Researcher: The target is the disulfide bond reductase DsbH from Bacteroidota: MKWIVSCLLIFSVIAVKAQTSTPLDSSVWHSNYPAALEQAKETDKPLLMVFSGSDWCKPCIMLREQILVKPEFSDWARAHVVCVTLDFPSQKKNKLPQYQQQQNDSLAERFNPAGVFPLVVIIDKDENTLGTTGYKDITPVEYISELEKILNH

The starting nanobody, numbered sequentially along its chain, is: DVQLVESGGGSVQAGGSLRLSCAASGRTSSIQSMAWFRQAPGKEREFVVAIIRAIGRKSYADSVKGRFTISVDNAKDTVYLQMNSLKPEDTAVYYCAALNYAYMETGEWNYWGLGTQVTVSS

Here is the predicted structure of the unmutated complex.
């Protein structure tokens, strides 16, 4: 007695690694605009707002993955601006809380009336638009240079 | 490539209604925005309305706001224009347009239909 063939089927993981996007640095990025604006006033910095479609907008995803999550951008942003992400998801599973959707819609009506996605809008602490830009297939350092032109013109 | 086909044009009396359709075919997954433009005889083509397909955001020209309604059926790759309270000045050829990026104003659009005539008589 004892003919137990230990067939170790170690299939415990084909963990299909879900491709998740790298999260935005929470020390840099706000999702609450009033809090971001208050921080901009307290630190005397402009705001950098990003209008994005995280689950439908391919160039928005490229902007995030190629530039916004990179250490070069995060280090620069922490020193020079207050960042706000304004997402507009399309899938039901990604639906924002109503207060956040209403905030983002109101800001889009005000600062992105043309409905451009992605749109980067830089405003001063008094909410005046300093400039805008979009996605570009360039390095984070080159993208920062373009943002500095907006800030220093 | 993308092709756009408008339908639903015709003649109506002032105060009447029409519903236009624009069916997209081809590489429609690349389309993020759809719009209606119109051109009356001897006038420049003008923006009427646009929609961002994925999120349903819309922008209307002031001249049609409150009278016209755009909608999209993403499953059919079709956009509609419900035109109510029509006026003689709404008489034009109506064109469907599409863009590969999100945009809701006048500018360059990638794809155009051949148009459908709308005539509003007084």
């Amino acid at each position: 007695m004892k003919w137990i063939v230990s067939c170790l089927l170690i299939f415990s993981v084909i963990a299909v690694k879900a491709q998740t996007s790298t999260p935005l640095d929470s020390s840099v990025w706000h999702s609450n605009y009033p809090a971001a604006l208050e921080q901009a006033k307290e630190t005397d910095k402009p705001l950098l707002m990003v209008f994005s479609g995280s689950d439908w907008c391919k160039p928005c995803i490229m902007l995030r993955e190629q530039i916004l999550v990179k250490p070069e951008f995060s280090d620069w942003a922490r020193a020079h601006v207050v960042c706000v992400t304004l997402d507009f998801p399309s899938q039901k599973k990604n639906k924002l809380p109503q207060y956040q959707q209403q905030q983002n819609d109101s800001l889009a009506e005000r600062f992105n009336p043309a409905g451009v996605f992605p749109l980067v809008v830089i405003i001063d602490k008094d909410e005046n638009t300093l400039g805008t830009t979009g996605y570009k297939d360039i390095t984070p350092v080159e993208y920062i240079s373009e943002l500095e032109k907006i800030l220093n013109h | 490539d993308v092709q756009l086909v408008e339908s639903g044009g015709g003649s109506v009396q002032a105060g009447g209604s029409l519903r236009l359709s624009c069916a997209a075919s081809g590489r429609t997954s690349s389309i993020q925005s759809m719009a209606w433009f119109r051109q009356a005889p001897g006038k420049e083509r003008e923006f009427v309305v646009a929609i961002i397909r994925a999120i349903g955001r819309k922008s209307y020209a002031d001249s049609v706001k409150g009278r016209f309604t755009i909608s999209v059926d993403n499953a059919k790759d079709t956009v509609y224009l419900q035109m109510n309270s029509l006026k003689p000045e709404d008489t034009a050829v109506y064109y469907c347009a599409a863009l590969n990026y999100a945009y809701m104003e006048t500018g360059e659009w990638n794809y155009w239909g051949l148009g459908t005539q709308v005539t509003v008589s007084s």

Modeller: All structures and binding outcomes here are computed predictions, and none has been measured.

Researcher: What do Gly56Lys in the binder's CDR2 and Met104Leu and Glu105Arg in CDR3 do?

Modeller: Gly56 has no steady contact. Met104 and Glu105 lie against target Ala114; Met104 also hydrogen-bonds to it, backbone to backbone, and touches Gly115. Predicted binding is stronger, so all three mutations stay. Those contacts persist, and binder Tyr103 gains target Val116. That packing may help, but no mutation can be singled out.

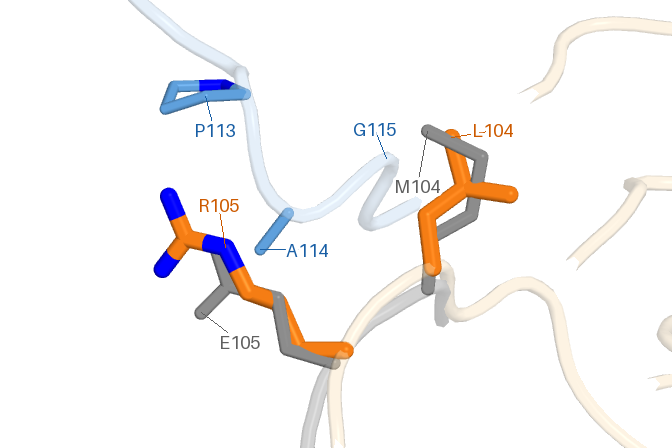
Met104Leu and Glu105Arg near target Pro113, Ala114 and Gly115, with old side chains gray, new ones orange and target residues blue. Only one of the repeated predictions is pictured each time, with dashes for its possible hydrogen bonds; a bond that most other predictions lack is treated as absent in the text.

Researcher: What about Gln32Gly in CDR1, with Ile52Thr, Ala54Arg and Ile55Leu in CDR2?

Modeller: All four original residues touch target Trp56. Both isoleucines also reach Phe117, with Ile52 meeting Gly115 and Ile55 meeting Phe88 and Ser90. This candidate is far less likely to bind, by the model, and has no reliable pose. Together the mutations probably spoil a close hydrophobic fit.

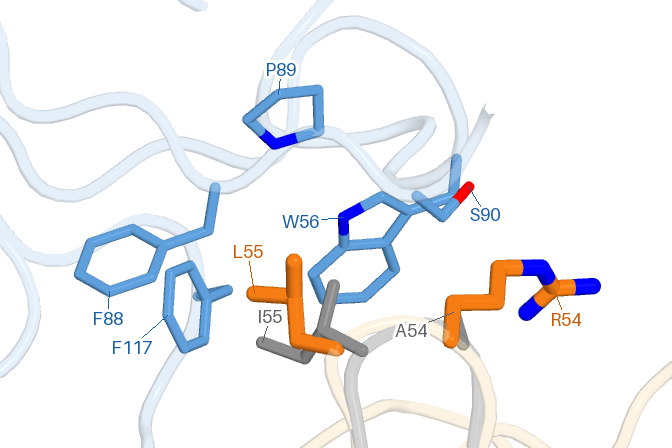
Ile55Leu and Ala54Arg, overlaid on the earlier pose, near target Trp56, Phe88, Ser90 and Phe117.

Researcher: And Asn100Leu, Tyr103His and Arg105Leu in CDR3?

Modeller: Asn100 has no steady contact, Tyr103 rests on target Val116, and Arg105 on Ala114. Predicted affinity is much lower than for the best design so far. The model cannot place this candidate confidently, so contacts don't reveal the cause.

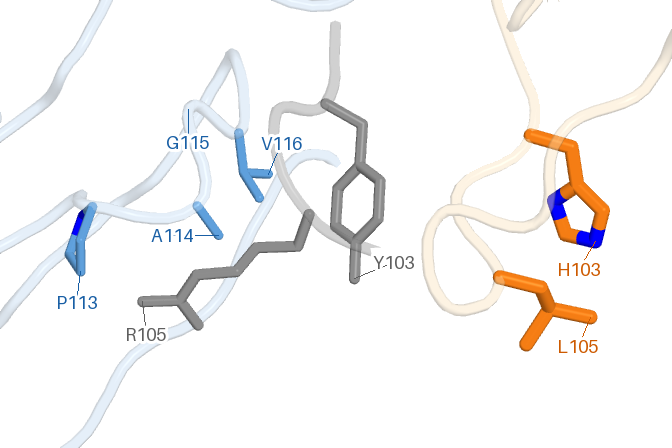
Arg105Leu and Tyr103His, overlaid on the earlier pose, near target Ala114, Gly115 and Val116.

Researcher: What does Arg57Glu do alone?

Modeller: This CDR2 arginine forms a salt bridge with Asp105 on a target helix. Predicted binding becomes far weaker, and no dependable pose emerges. Reversing the charge likely turns attraction into repulsion, especially with target Glu109 nearby.

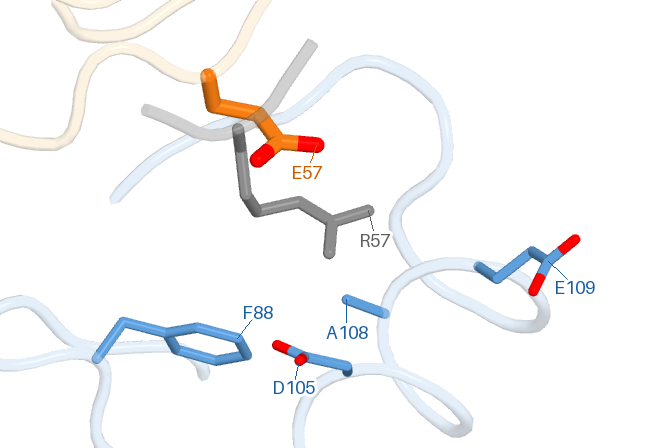
Arg57Glu near target Phe88, Asp105 and Glu109.

Researcher: Suppose we combine Gln32Met, Ala102Val and Leu104Met?

Modeller: Gln32 touches target Trp56, Ala102 sits against Trp56 and Phe117, and Leu104 holds Ala114 and Gly115. Predicted affinity is much lower. The binder shifts: Met32 reaches Phe117, but Val102 loses steady contact and Met104 moves to target Pro59. Since the starting design accommodates Met104, the branched valine or Met32 seems the likelier cause.

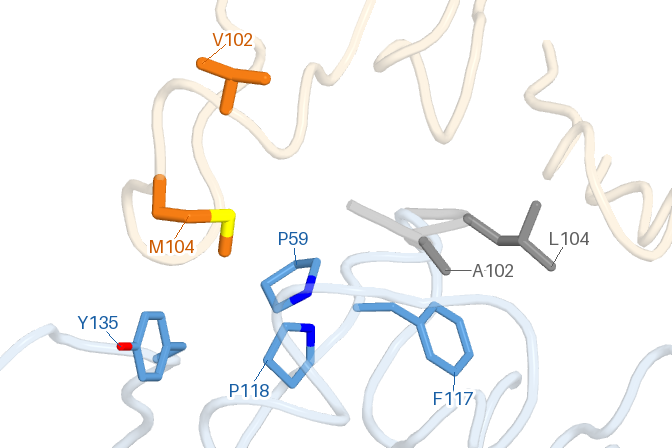
Leu104Met and Ala102Val near target Pro59 and Phe117, with the old binder overlaid on the new pose.

Researcher: How about Leu104Asn?

Modeller: Leu104 lies along target Ala114 and Gly115, bonded to Ala114's backbone. The model makes binding far less likely. Asn104 instead bonds to the backbone of target Pro118, and in the shifted pose binder Ile55 loses Phe88 and Phe117. A nonpolar side chain at 104 probably helps keep CDR3 aligned.

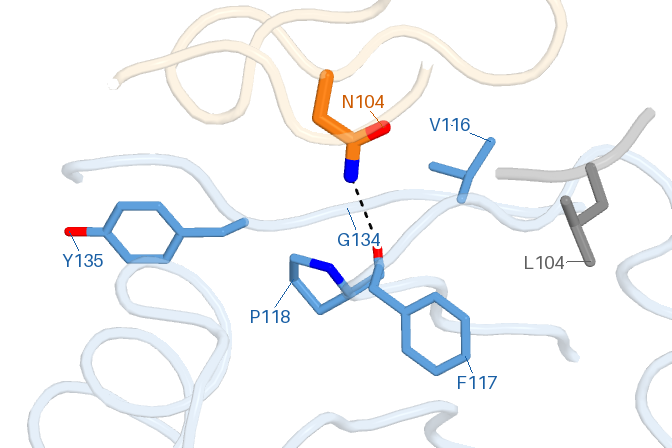
Leu104Asn near target Val116, Phe117 and Pro118, with the old binder overlaid on the new pose.

Researcher: And Asn100Leu by itself?

Modeller: Asn100 makes no lasting target contact. Predicted binding is stronger, making this the best design so far. Leu100 makes none either, but binder Ala102 and Leu104 gain backbone hydrogen bonds to target Phe117 and Gly115, and Arg57 gains Phe117. Some packing fades, including Gln32's against target Trp56. Leucine may act indirectly, by shaping CDR3.

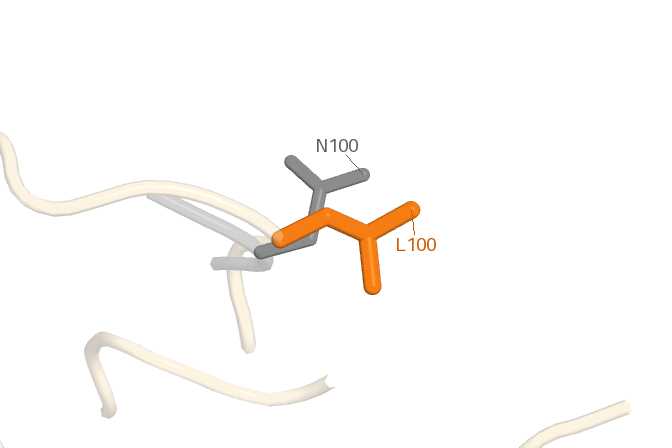
Asn100Leu, with no target residue close enough to draw.

Researcher: What happens with Ile55Asn, Arg57Phe and Arg105Gly?

Modeller: Ile55 nestles among target Trp56, Phe88, Ser90 and Phe117. Arg57 pairs with Asp105 and touches Phe117, while binder Arg105 contacts Ala114, including a backbone bond. Predicted affinity is far lower, and the pose is uncertain. Losing hydrophobic packing and a salt bridge together could explain it.

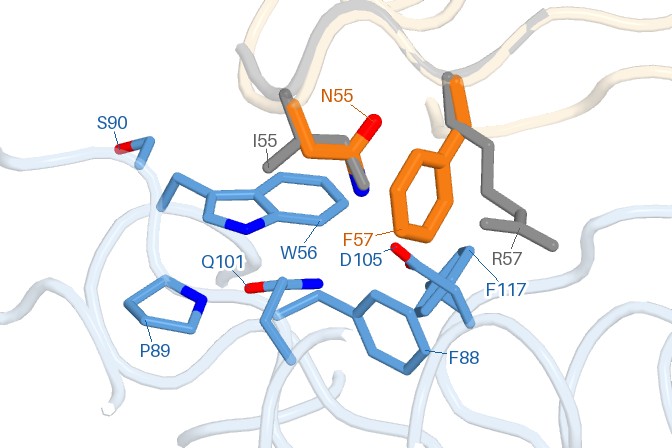
Ile55Asn and Arg57Phe, overlaid on the earlier pose, near target Trp56, Phe88, Asp105 and Phe117.

Researcher: What about Ser33Thr, Tyr103Asn, Arg105Leu and Gly107Thr?

Modeller: Ser33 and Gly107 lack steady contacts; Tyr103 meets target Val116, and Arg105 meets Ala114. Predicted binding is about the same, so these mutations are not kept. Asn103 and Leu105 retain those partners. Binder Arg57 loses its salt bridge and some backbone bonds disappear, perhaps offset by regained packing on target Trp56, Ala114 and Gly115.

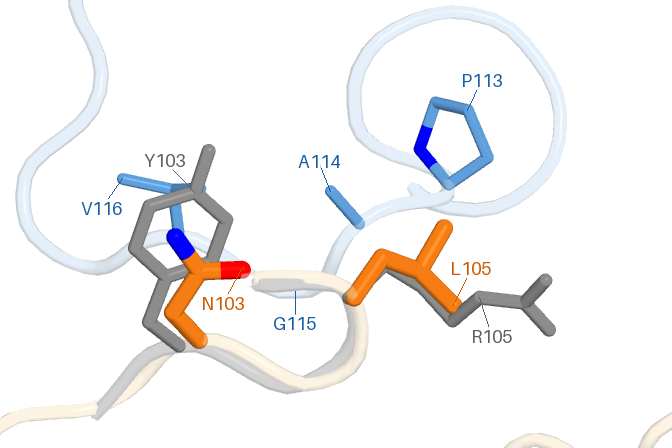
Tyr103Asn and Arg105Leu near target Ala114, Gly115 and Val116.

Researcher: And Gln32Leu, Ala102Met and Tyr103Val together?

Modeller: Gln32 only grazes target Trp56. Ala102 fits against Trp56 and Phe117, bonding to the latter's backbone, and Tyr103 covers Val116. By the model, this candidate is much less likely to bind. The pose moves: Leu32 meets Trp56, Val116 and Phe117, Met102 slides to Val116 and Leu119, and Val103 brushes target Tyr135. Methionine may be too large for alanine's place, though it isn't isolated here.

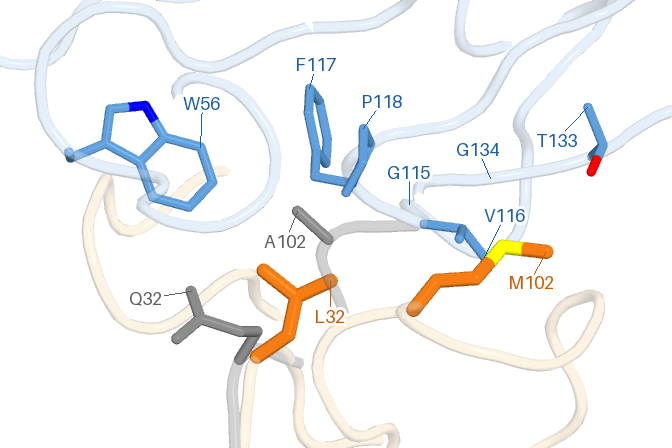
Ala102Met and Gln32Leu near target Trp56, Val116 and Phe117, with the old binder overlaid on the new pose.

Researcher: What does Ala54Met do?

Modeller: Ala54 sets its methyl group against target Trp56. With methionine, predicted binding is far weaker and no convincing pose appears. There is probably little room beside that ring.

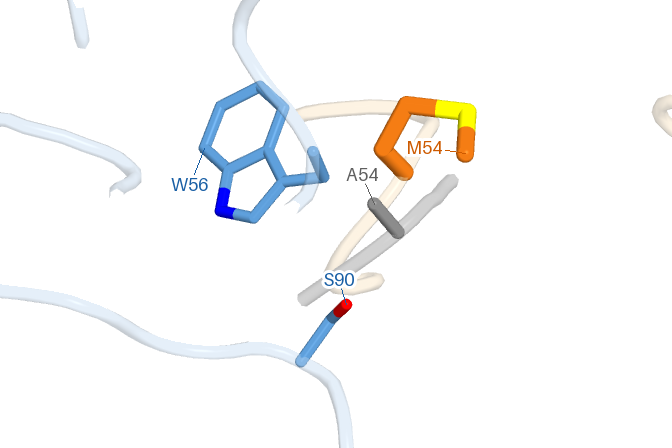
Ala54Met near target Trp56 and Ser90.

Researcher: And Ala54Met combined with Tyr103Met, Leu104Glu and Arg105Leu?

Modeller: Ala54 touches target Trp56, while binder residues 103 to 105 follow the loop from Ala114 to Val116. Predicted affinity is much lower. Met54 touches Trp56 in a shifted pose, but Met103 and Glu104 drift toward target Tyr135, and Leu105 loses contact. Bulk at 54 and charge at 104 may both contribute.

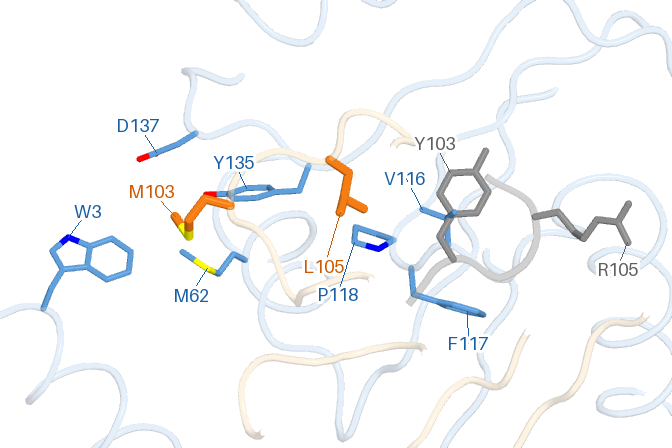
Arg105Leu and Tyr103Met near target Val116, Phe117 and Tyr135, with the old binder overlaid on the new pose.

Researcher: How do Lys58Thr, Tyr103Phe, Thr106Ser and Gly107Thr fare?

Modeller: Of these, only Tyr103 has a steady partner, target Val116. Predicted affinity is higher, and all four mutations carry forward. Phe103 keeps that contact, the others still make none, and binder Arg57 adds a hydrogen bond to the backbone of target Asp105. Phenylalanine's nonpolar ring plausibly suits valine, but the credit cannot be divided.

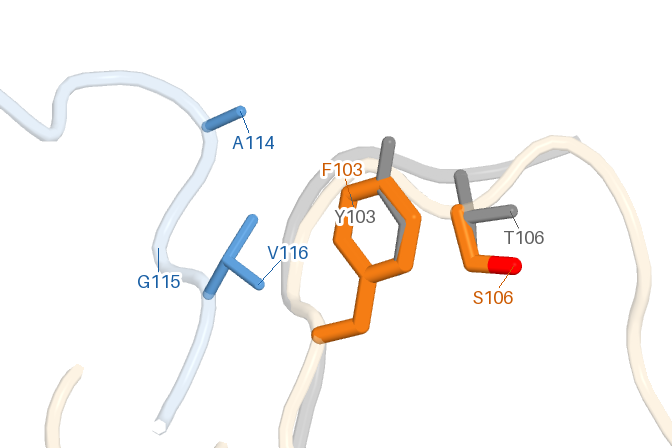
Tyr103Phe and Thr106Ser near target Ala114, Gly115 and Val116.

Researcher: What about Ala102Asp, Phe103Val and Leu104Lys?

Modeller: These positions line the target loop from Ala114 to Phe117, with Ala102 and Leu104 bonding to its backbone. Predicted binding is much weaker. The binder shifts, Asp102 and Val103 lose contact, and Lys104 forms a salt bridge with target Asp137. Charges probably suit this nonpolar loop poorly, and the new bridge doesn't compensate.

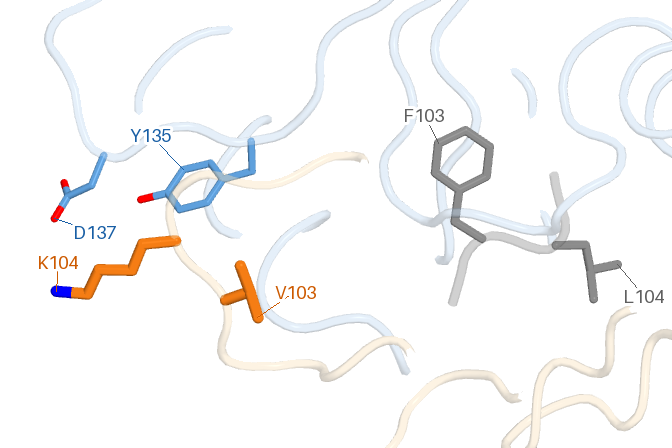
Phe103Val and Leu104Lys near target Tyr135 and Asp137, with the old binder overlaid on the new pose.

Researcher: And Gln32His, Arg57Val, Phe103Leu and Arg105Ser?

Modeller: Gln32 skims target Trp56, Arg57 pairs with Asp105 and Glu109, Phe103 touches Val116, and Arg105 holds Ala114. The candidate is far less likely to bind, by the model, and its placement is unreliable. Losing Arg57's charge and reach is a plausible cause, though the other mutations may matter.

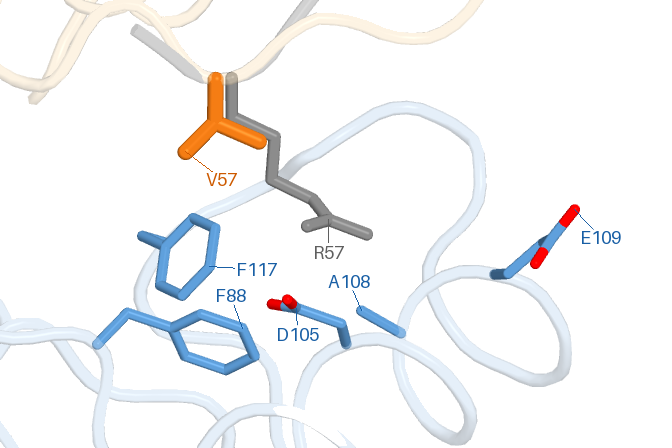
Arg57Val near target Asp105, Glu109 and Phe117.

Researcher: Which design comes out best overall?

Modeller: The one carrying Gly56Lys, Lys58Thr, Asn100Leu, Tyr103Phe, Met104Leu, Glu105Arg, Thr106Ser and Gly107Thr. Its predicted binding is far stronger than the starting design's, with a confidently modelled interface.

Its sequence is: DVQLVESGGGSVQAGGSLRLSCAASGRTSSIQSMAWFRQAPGKEREFVVAIIRAIKRTSYADSVKGRFTISVDNAKDTVYLQMNSLKPEDTAVYYCAALLYAFLRSTEWNYWGLGTQVTVSS

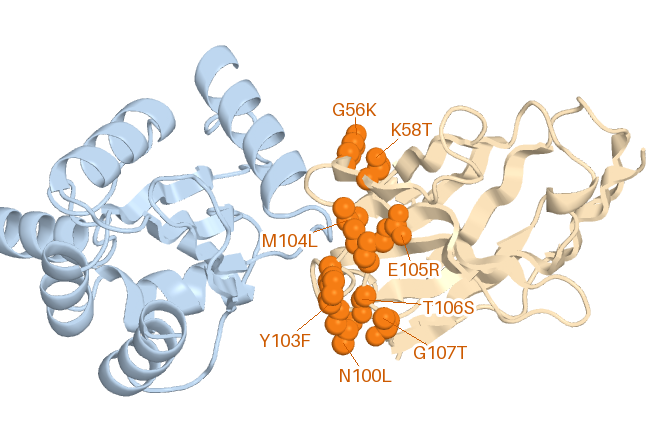
The whole final complex, with the target pale blue, the binder pale orange and side chains that differ from the start as orange spheres.

Researcher: What does this target want from a binder?

Modeller: The predictions favor hydrophobic packing around target Trp56 and Phe117, supplied by binder Ile52 and Ile55 and the small Ala54 and Ala102. They favor Arg57 facing the target's acidic Asp105 and Glu109. CDR3 does best with its backbone hydrogen-bonded along target Ala114, Gly115 and Phe117, with nonpolar Leu104 on that loop and Leu100 apparently helping indirectly. Phe103 and Arg105 fit, though those positions tolerate some change.

The predictions argue against bulk at binder position 54, negative charge at 57 and polar side chains at 104. Larger or charged residues at 102 also look unfavorable, although they appear only alongside other mutations.